Q: The target is an outer membrane protein beta-barrel domain-containing protein from Aliivibrio, possibly just one domain of it. Its sequence is: MRQLYLLLTILFSISAHADKSGYYITTNIENSSVTFLGSQTDLDGGYNIKGGYDFPISDTFYMSVELEYNNMGRFDFDWRNKNQYATSHVDAHFFGANLKYRAYMFESDFFITSMFGYGYYYLDMDVDFYLEDGQLGYIGKGSQSESALGLSYGFEAGYDLSKHITLTAGHNIARAIMDGIGYDFGTTYVGLTYNF

The starting design is a 77-residue minibinder: MEKSERSEKERKLEELRDIAREFLREVLNGEPFNSAHVYLFLRVLARMLGDDVEVTLEGNRIYVEFNDGEIYVLDLD

Folding the sequences together gives this model.
């Protein structure tokens, strides 16, 4: 009981000294790629949403725990033979948690962040099959999805534009193994954070 | 009405089998394909075709086996 009370007192004291602690929500636009089976494929239209809490460690160092939903985007490919046609797309998603370590530089509003993440990676594929171009020859639709837990590491630079608004840009790499196949994800992003 | 729906389903499955074979012939003809796209496309086809087609990955090779015994082997190098 006494040790828990002391821990809570320490945590309260840390929070009382912090200018940049608290809850936050982040959104990023991103450019992702996935590599598996020896091929790298770029994904279009990616974005993420994150929510978390910043804990002050010192005036210059902060720690964060956050949850993330990431729509890494989509790639499309089509196949065509004389009277046969298929249209397909693959979507990649992530849902998980991140632990972040943020350090401010030179008593300024500029910071560098190192990040570690863990969560579920999903690949969803849909294909529509046709005979002869158009609706008259529609055969049907097939779907396949794969998922696995993965680990990620990232690096981010940021700048506090105000008390409430922070601009960030960064790069994240990840690996997940699905059915014995390694999937490597790479994401470059830019975004904004609202600090409550 | 059930007989008509079953006949249409059987026709669609036969068309999908033909698509799978033609796709495999094009890949084996040496046309450049993204290995990830090929694998995922074949996985979807196998799921739609059920027991008629099986796709497996062993080492650096994709094996596609049809229920009539025909086997296609794709090297992913």

Where do they meet?

A: Two binder helices lie across the barrel's strands. The first meets target W79, Q84, F129, L131 and I139. The second covers a largely hydrophobic stretch including target F36, F75, F77, V90, M125 and V127. All structures and outcomes here come from computer prediction, not from experiments.

Q: The first candidate has the binder mutations E15D, E22N and E54S. E15 rests on target L131 and E22 on W79, while E54 makes no lasting contact. What happens?

A: It is predicted to bind better and becomes the current lead. D15 and N22 keep those contacts, and N22 adds a hydrogen bond to target Q84, though binder F41 loses touch with W79. The new bond may help, but the three mutations share the credit.

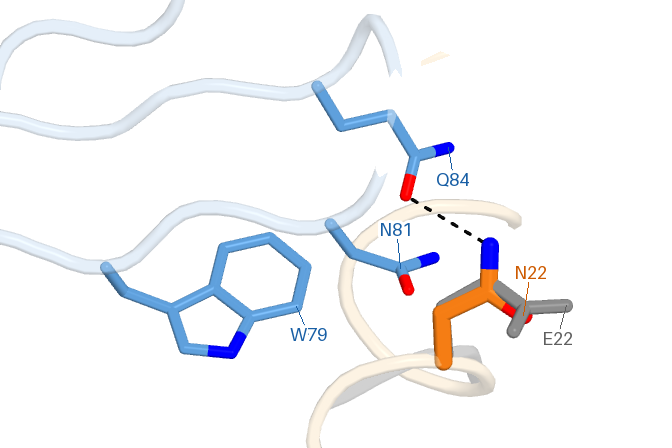
E22N beside target W79, N81 and Q84, with the old side chain gray, the new one orange and target residues blue. The close-ups each come from a single predicted structure, whose polar contacts are dashed; only those that persist from model to model count as bonds in the text.

Q: What about K12M, F41W and V44I? K12 touches target I139, F41 sits among F77, A86, M125, V127 and F129, and V44 meets M125, V127 and G142.

A: Predicted affinity falls sharply. M12 and I44 keep their partners, but W41 leaves target M125, V127 and F129 for D78, W79 and S88. The larger ring may not fit where phenylalanine does.

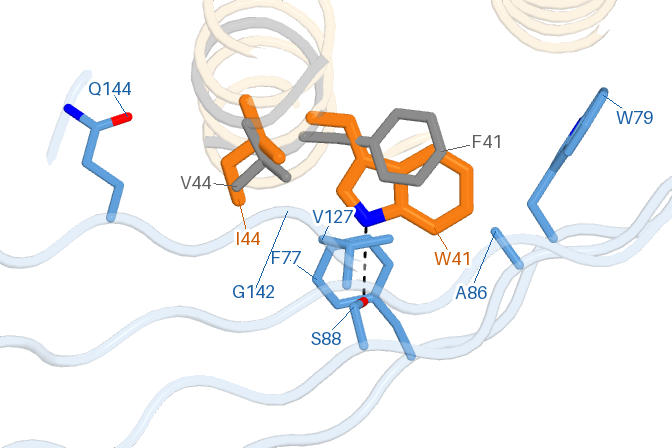
F41W and V44I with target F77, W79, A86, S88, V127, G142 and Q144.

Q: Suppose F41Y and V44M come with L40M, whose leucine lies against target F36, V90 and M125?

A: That is a large predicted loss. M40 keeps its contacts and Y41 hydrogen-bonds to the target backbone at F77 and W79, but both Y41 and M44 lose M125. The new bonds apparently cannot make up for altered hydrophobic packing.

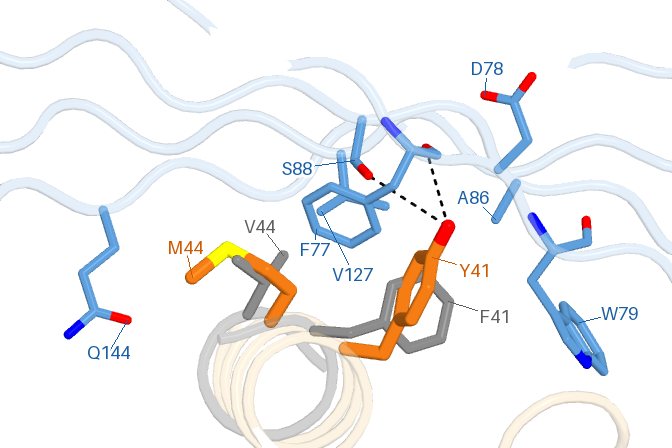
F41Y and V44M near target F77, W79, A86, V127 and Q144.

Q: How do K3P, H37E and V55L fare? Only H37 has steady partners: target T41, F75 and F77.

A: Predicted affinity is about unchanged, so the current lead stays. E37 loses T41 but still lies against both rings, suggesting that histidine is not essential here.

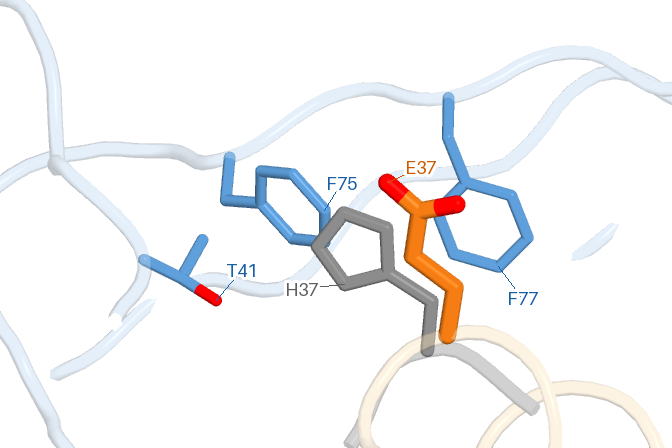
H37E with target T41, F75 and F77.

Q: And N22A, F41L and M48Y? N22 engages target W79 and Q84, F41 holds its hydrophobic cluster, and M48 covers F129, K141 and G142.

A: This candidate is predicted to bind far worse. A22 loses the hydrogen bond, L41 retains only target F77 and V127, and Y48 only G142. Thinner coverage, especially of F129, is a plausible cause.

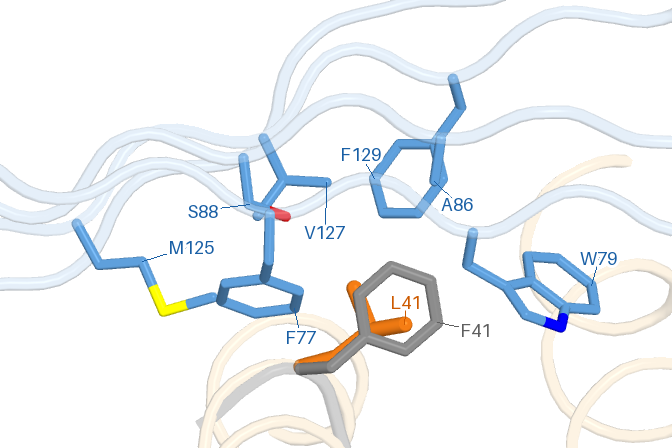
F41L among target F77, A86, M125, V127 and F129.

Q: What follows from K12Y, F23M and H37F? The old residues touch target I139, W79 and the T41, F75, F77 group, respectively.

A: A predicted loss. Y12 and M23 keep their partners, while F37 trades target T41 and F75 for M125. Leaving F75 may matter, though no mutation is isolated.

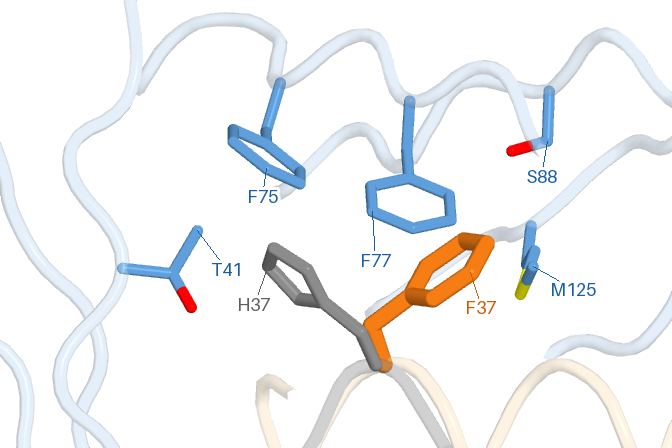
H37F with target T41, F75, F77, S88 and M125.

Q: Take L16H, H37I and R43W. L16 rests on target F129 and I139, H37 is by F75 and F77, and R43 touches Q144 and forms a salt bridge with E146.

A: Predicted affinity drops steeply, and the binder cannot be placed reliably, so there are no contacts to read. Tryptophan cannot make the salt bridge, and histidine brings polarity to a hydrophobic contact; either could contribute.

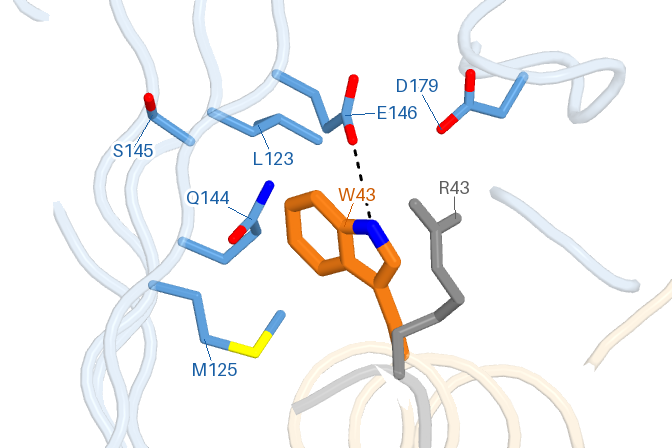
R43W near target M125, Q144, E146 and D179.

Q: What if L16E and R43Q alter those same sites, along with L45F, whose leucine touches target F129?

A: The predicted loss is again large, with no dependable placement. A charge beside target F129 and I139 is probably costly, as is removing the positive partner of E146.

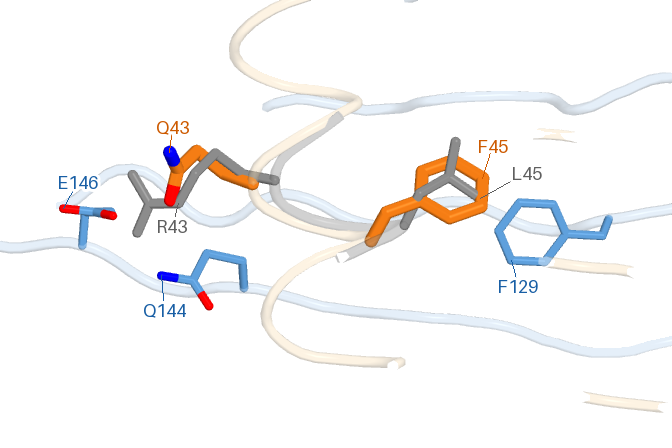
R43Q and L45F with target F129, Q144 and E146.

Q: Consider D18M, Y39R and L40I. D18 hydrogen-bonds to target Q84, Y39 lies on L37 and I181, and L40 meets F36, V90 and M125.

A: It is predicted to bind much worse, and its position is uncertain. Methionine cannot replace that hydrogen bond, arginine puts charge by hydrophobic partners, and isoleucine reshapes the packing. Any could be responsible.

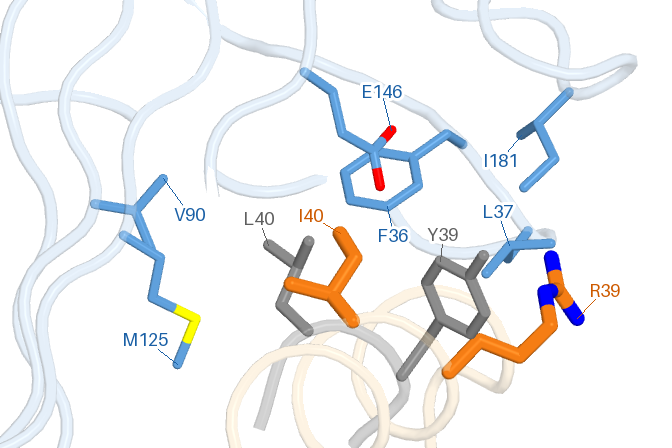
L40I and Y39R, laid onto the earlier design's pose, near target F36, L37, V90, M125 and I181.

Q: How about F23D, N34R and L40V? F23 leans on target W79, N34 only grazes S39, Q40 and T41, and L40 sits as before.

A: Predicted affinity falls a long way, and no trustworthy arrangement emerges. Aspartate is likely a poor substitute for a ring against tryptophan, and valine may be too short to fill leucine's space.

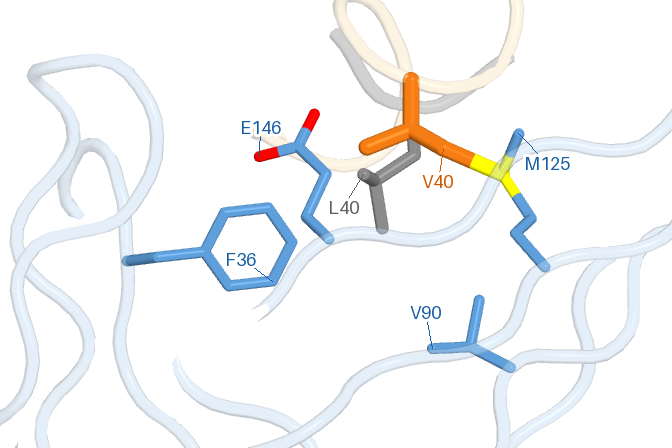
L40V with target F36, V90, M125 and E146.

Q: Where do D18N, I19T and L76F lead? D18 bonds to target Q84, I19 touches W79, Q84 and F129, and L76 touches L37.

A: To a large predicted loss. N18 hardly reaches target Q84, T19 bonds to it but loses W79, and F76 has no steady partner. Binder N22 also loses W79, and S35 its contacts with target L37 and S39. The interface seems to loosen in both regions.

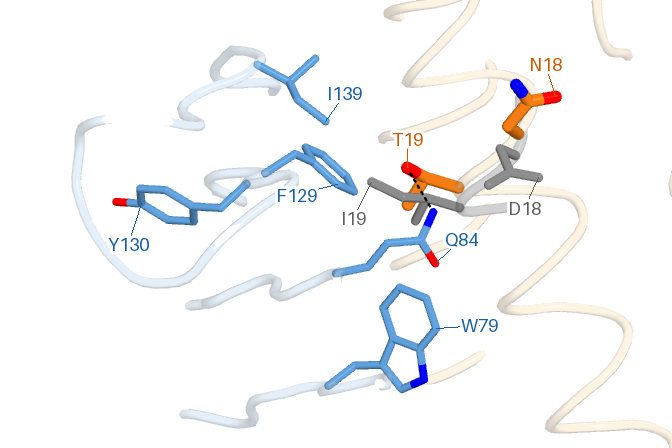
I19T and D18N near target W79, Q84, F129 and I139.

Q: Now E26D, H37I and E65A. E26 hydrogen-bonds to target W79, H37 touches T41, F75 and F77, and E65 has no steady contact.

A: Predicted affinity rises, making this the current lead. D26 bonds to both target W79 and N81. I37 drops T41 but keeps both rings, and binder F23 gains F77. The extra bond and hydrophobic packing may both help. H37I also appeared with L16H and R43W, which suggests those two drove that earlier predicted loss.

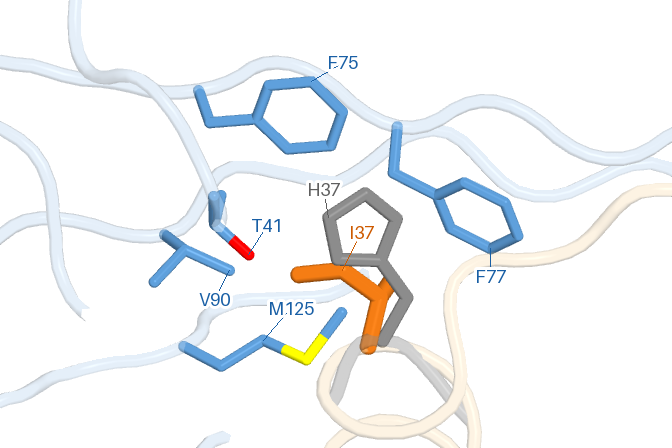
H37I with target T41, F75, F77, V90 and M125.

Q: On that background, what do N22L, L40M and D77L do? N22 engages target W79 and Q84, L40 meets F36, V90 and M125, and binder D77 has no steady partner.

A: They are predicted to bind far worse together, with no reliable placement. Leucine cannot hydrogen-bond to target Q84 through its side chain, and L40M has already accompanied one large predicted loss, so both are suspects.

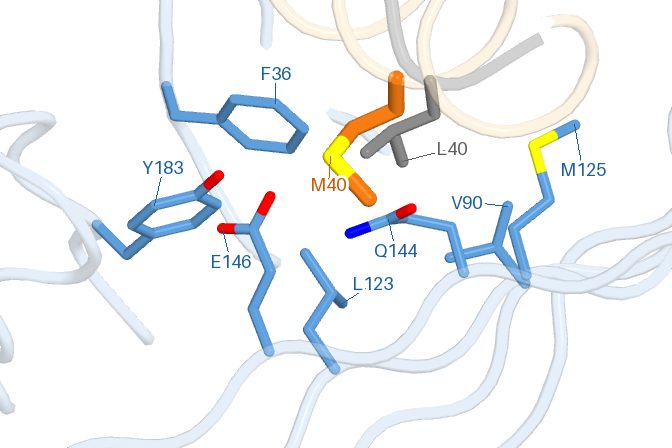
L40M, laid onto the earlier design's pose, near target F36, V90, L123 and M125.

Q: And K12Q, N22S and A36S? K12 touches target I139, N22 engages W79 and Q84, and binder A36 rests on target F36.

A: There is no clear predicted change, and the current lead stands. S22 preserves both contacts. Q12 adds a hydrogen bond to the target backbone at I139, and S36 does so at F36 and S39. Binder D18 and R47 lose their bonds to target Q84 and S143, perhaps offsetting the additions.

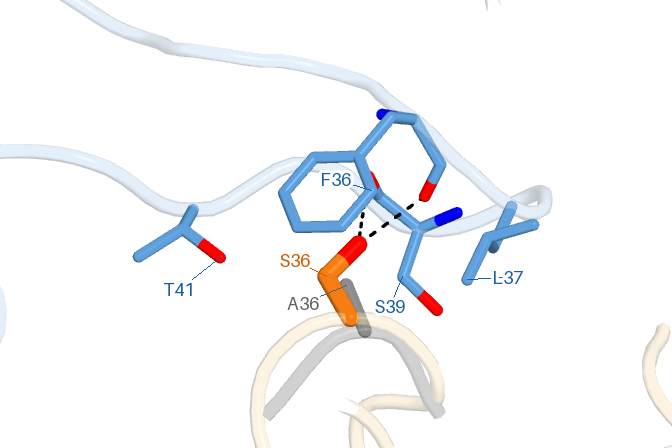
A36S with target F36, L37, S39 and T41.

Q: What of D15M, L40W and V44Y? D15 touches target L131, L40 meets F36, V90 and M125, and V44 spans M125, V127 and G142 through Q144.

A: A large predicted loss results. M15 adds target I139, W40 trades V90 for L123 and Y183, and Y44 adds F129 and backbone hydrogen bonds. Binder R47 loses its bond to target S143, and M48 loses G142. The added contacts do not explain the outcome; the big rings may disturb how the helix sits.

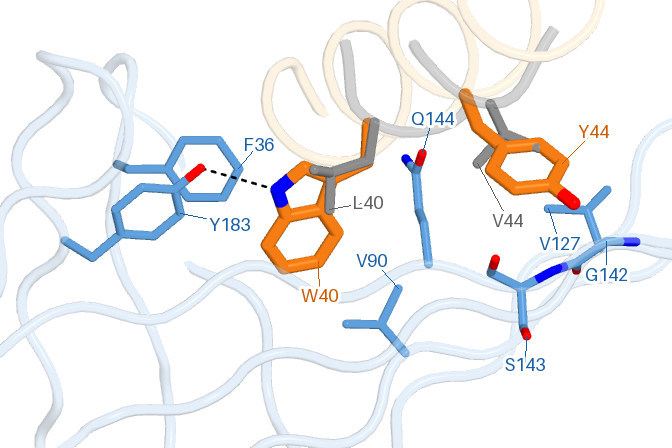
V44Y and L40W near target F36, V90, V127, G142, S143, Q144 and Y183.

Q: Which design comes out best overall?

A: The one carrying E15D, E22N, E54S, E26D, H37I and E65A. It is predicted to bind better than the start, with a confidently modelled interface: MEKSERSEKERKLEDLRDIARNFLRDVLNGEPFNSAIVYLFLRVLARMLGDDVSVTLEGNRIYVAFNDGEIYVLDLD

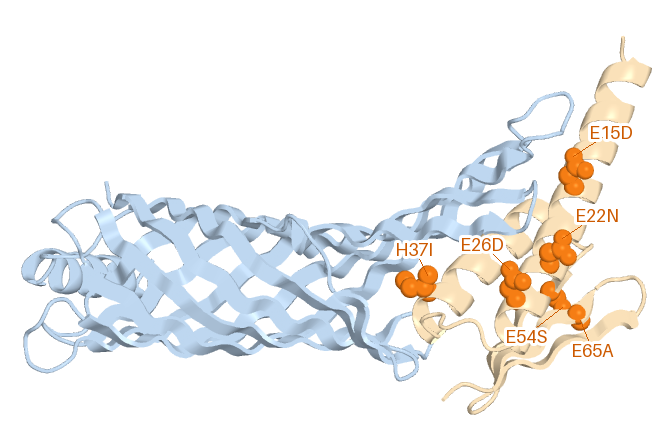
The final complex, with the target pale blue, the binder pale orange and side chains that differ from the start as orange spheres.

Q: What does this target want from a binder?

A: The predictions favor a closely fitted hydrophobic center: binder L40, F41 and V44 against target F36, F77, V90, M125, V127 and F129. Every candidate altering any of those three shows a large predicted loss, although mutations always come in groups. Around them, the predictions favor hydrophobic L16, I19, L45 and M48 on target F129, F23 on W79, and Y39 on L37 and I181. Binder position 37 is more flexible, apparently doing best when it reaches both target F75 and F77.

At the edges, the predictions favor short polar partners: asparagine or serine at binder position 22 for target Q84, and aspartate at 26 for W79 and N81. They also favor keeping binder R43 opposite target E146. Avoid resizing the central side chains, putting polar groups at binder positions 16, 19 or 23, or assuming that extra hydrogen bonds will pay for disturbed packing.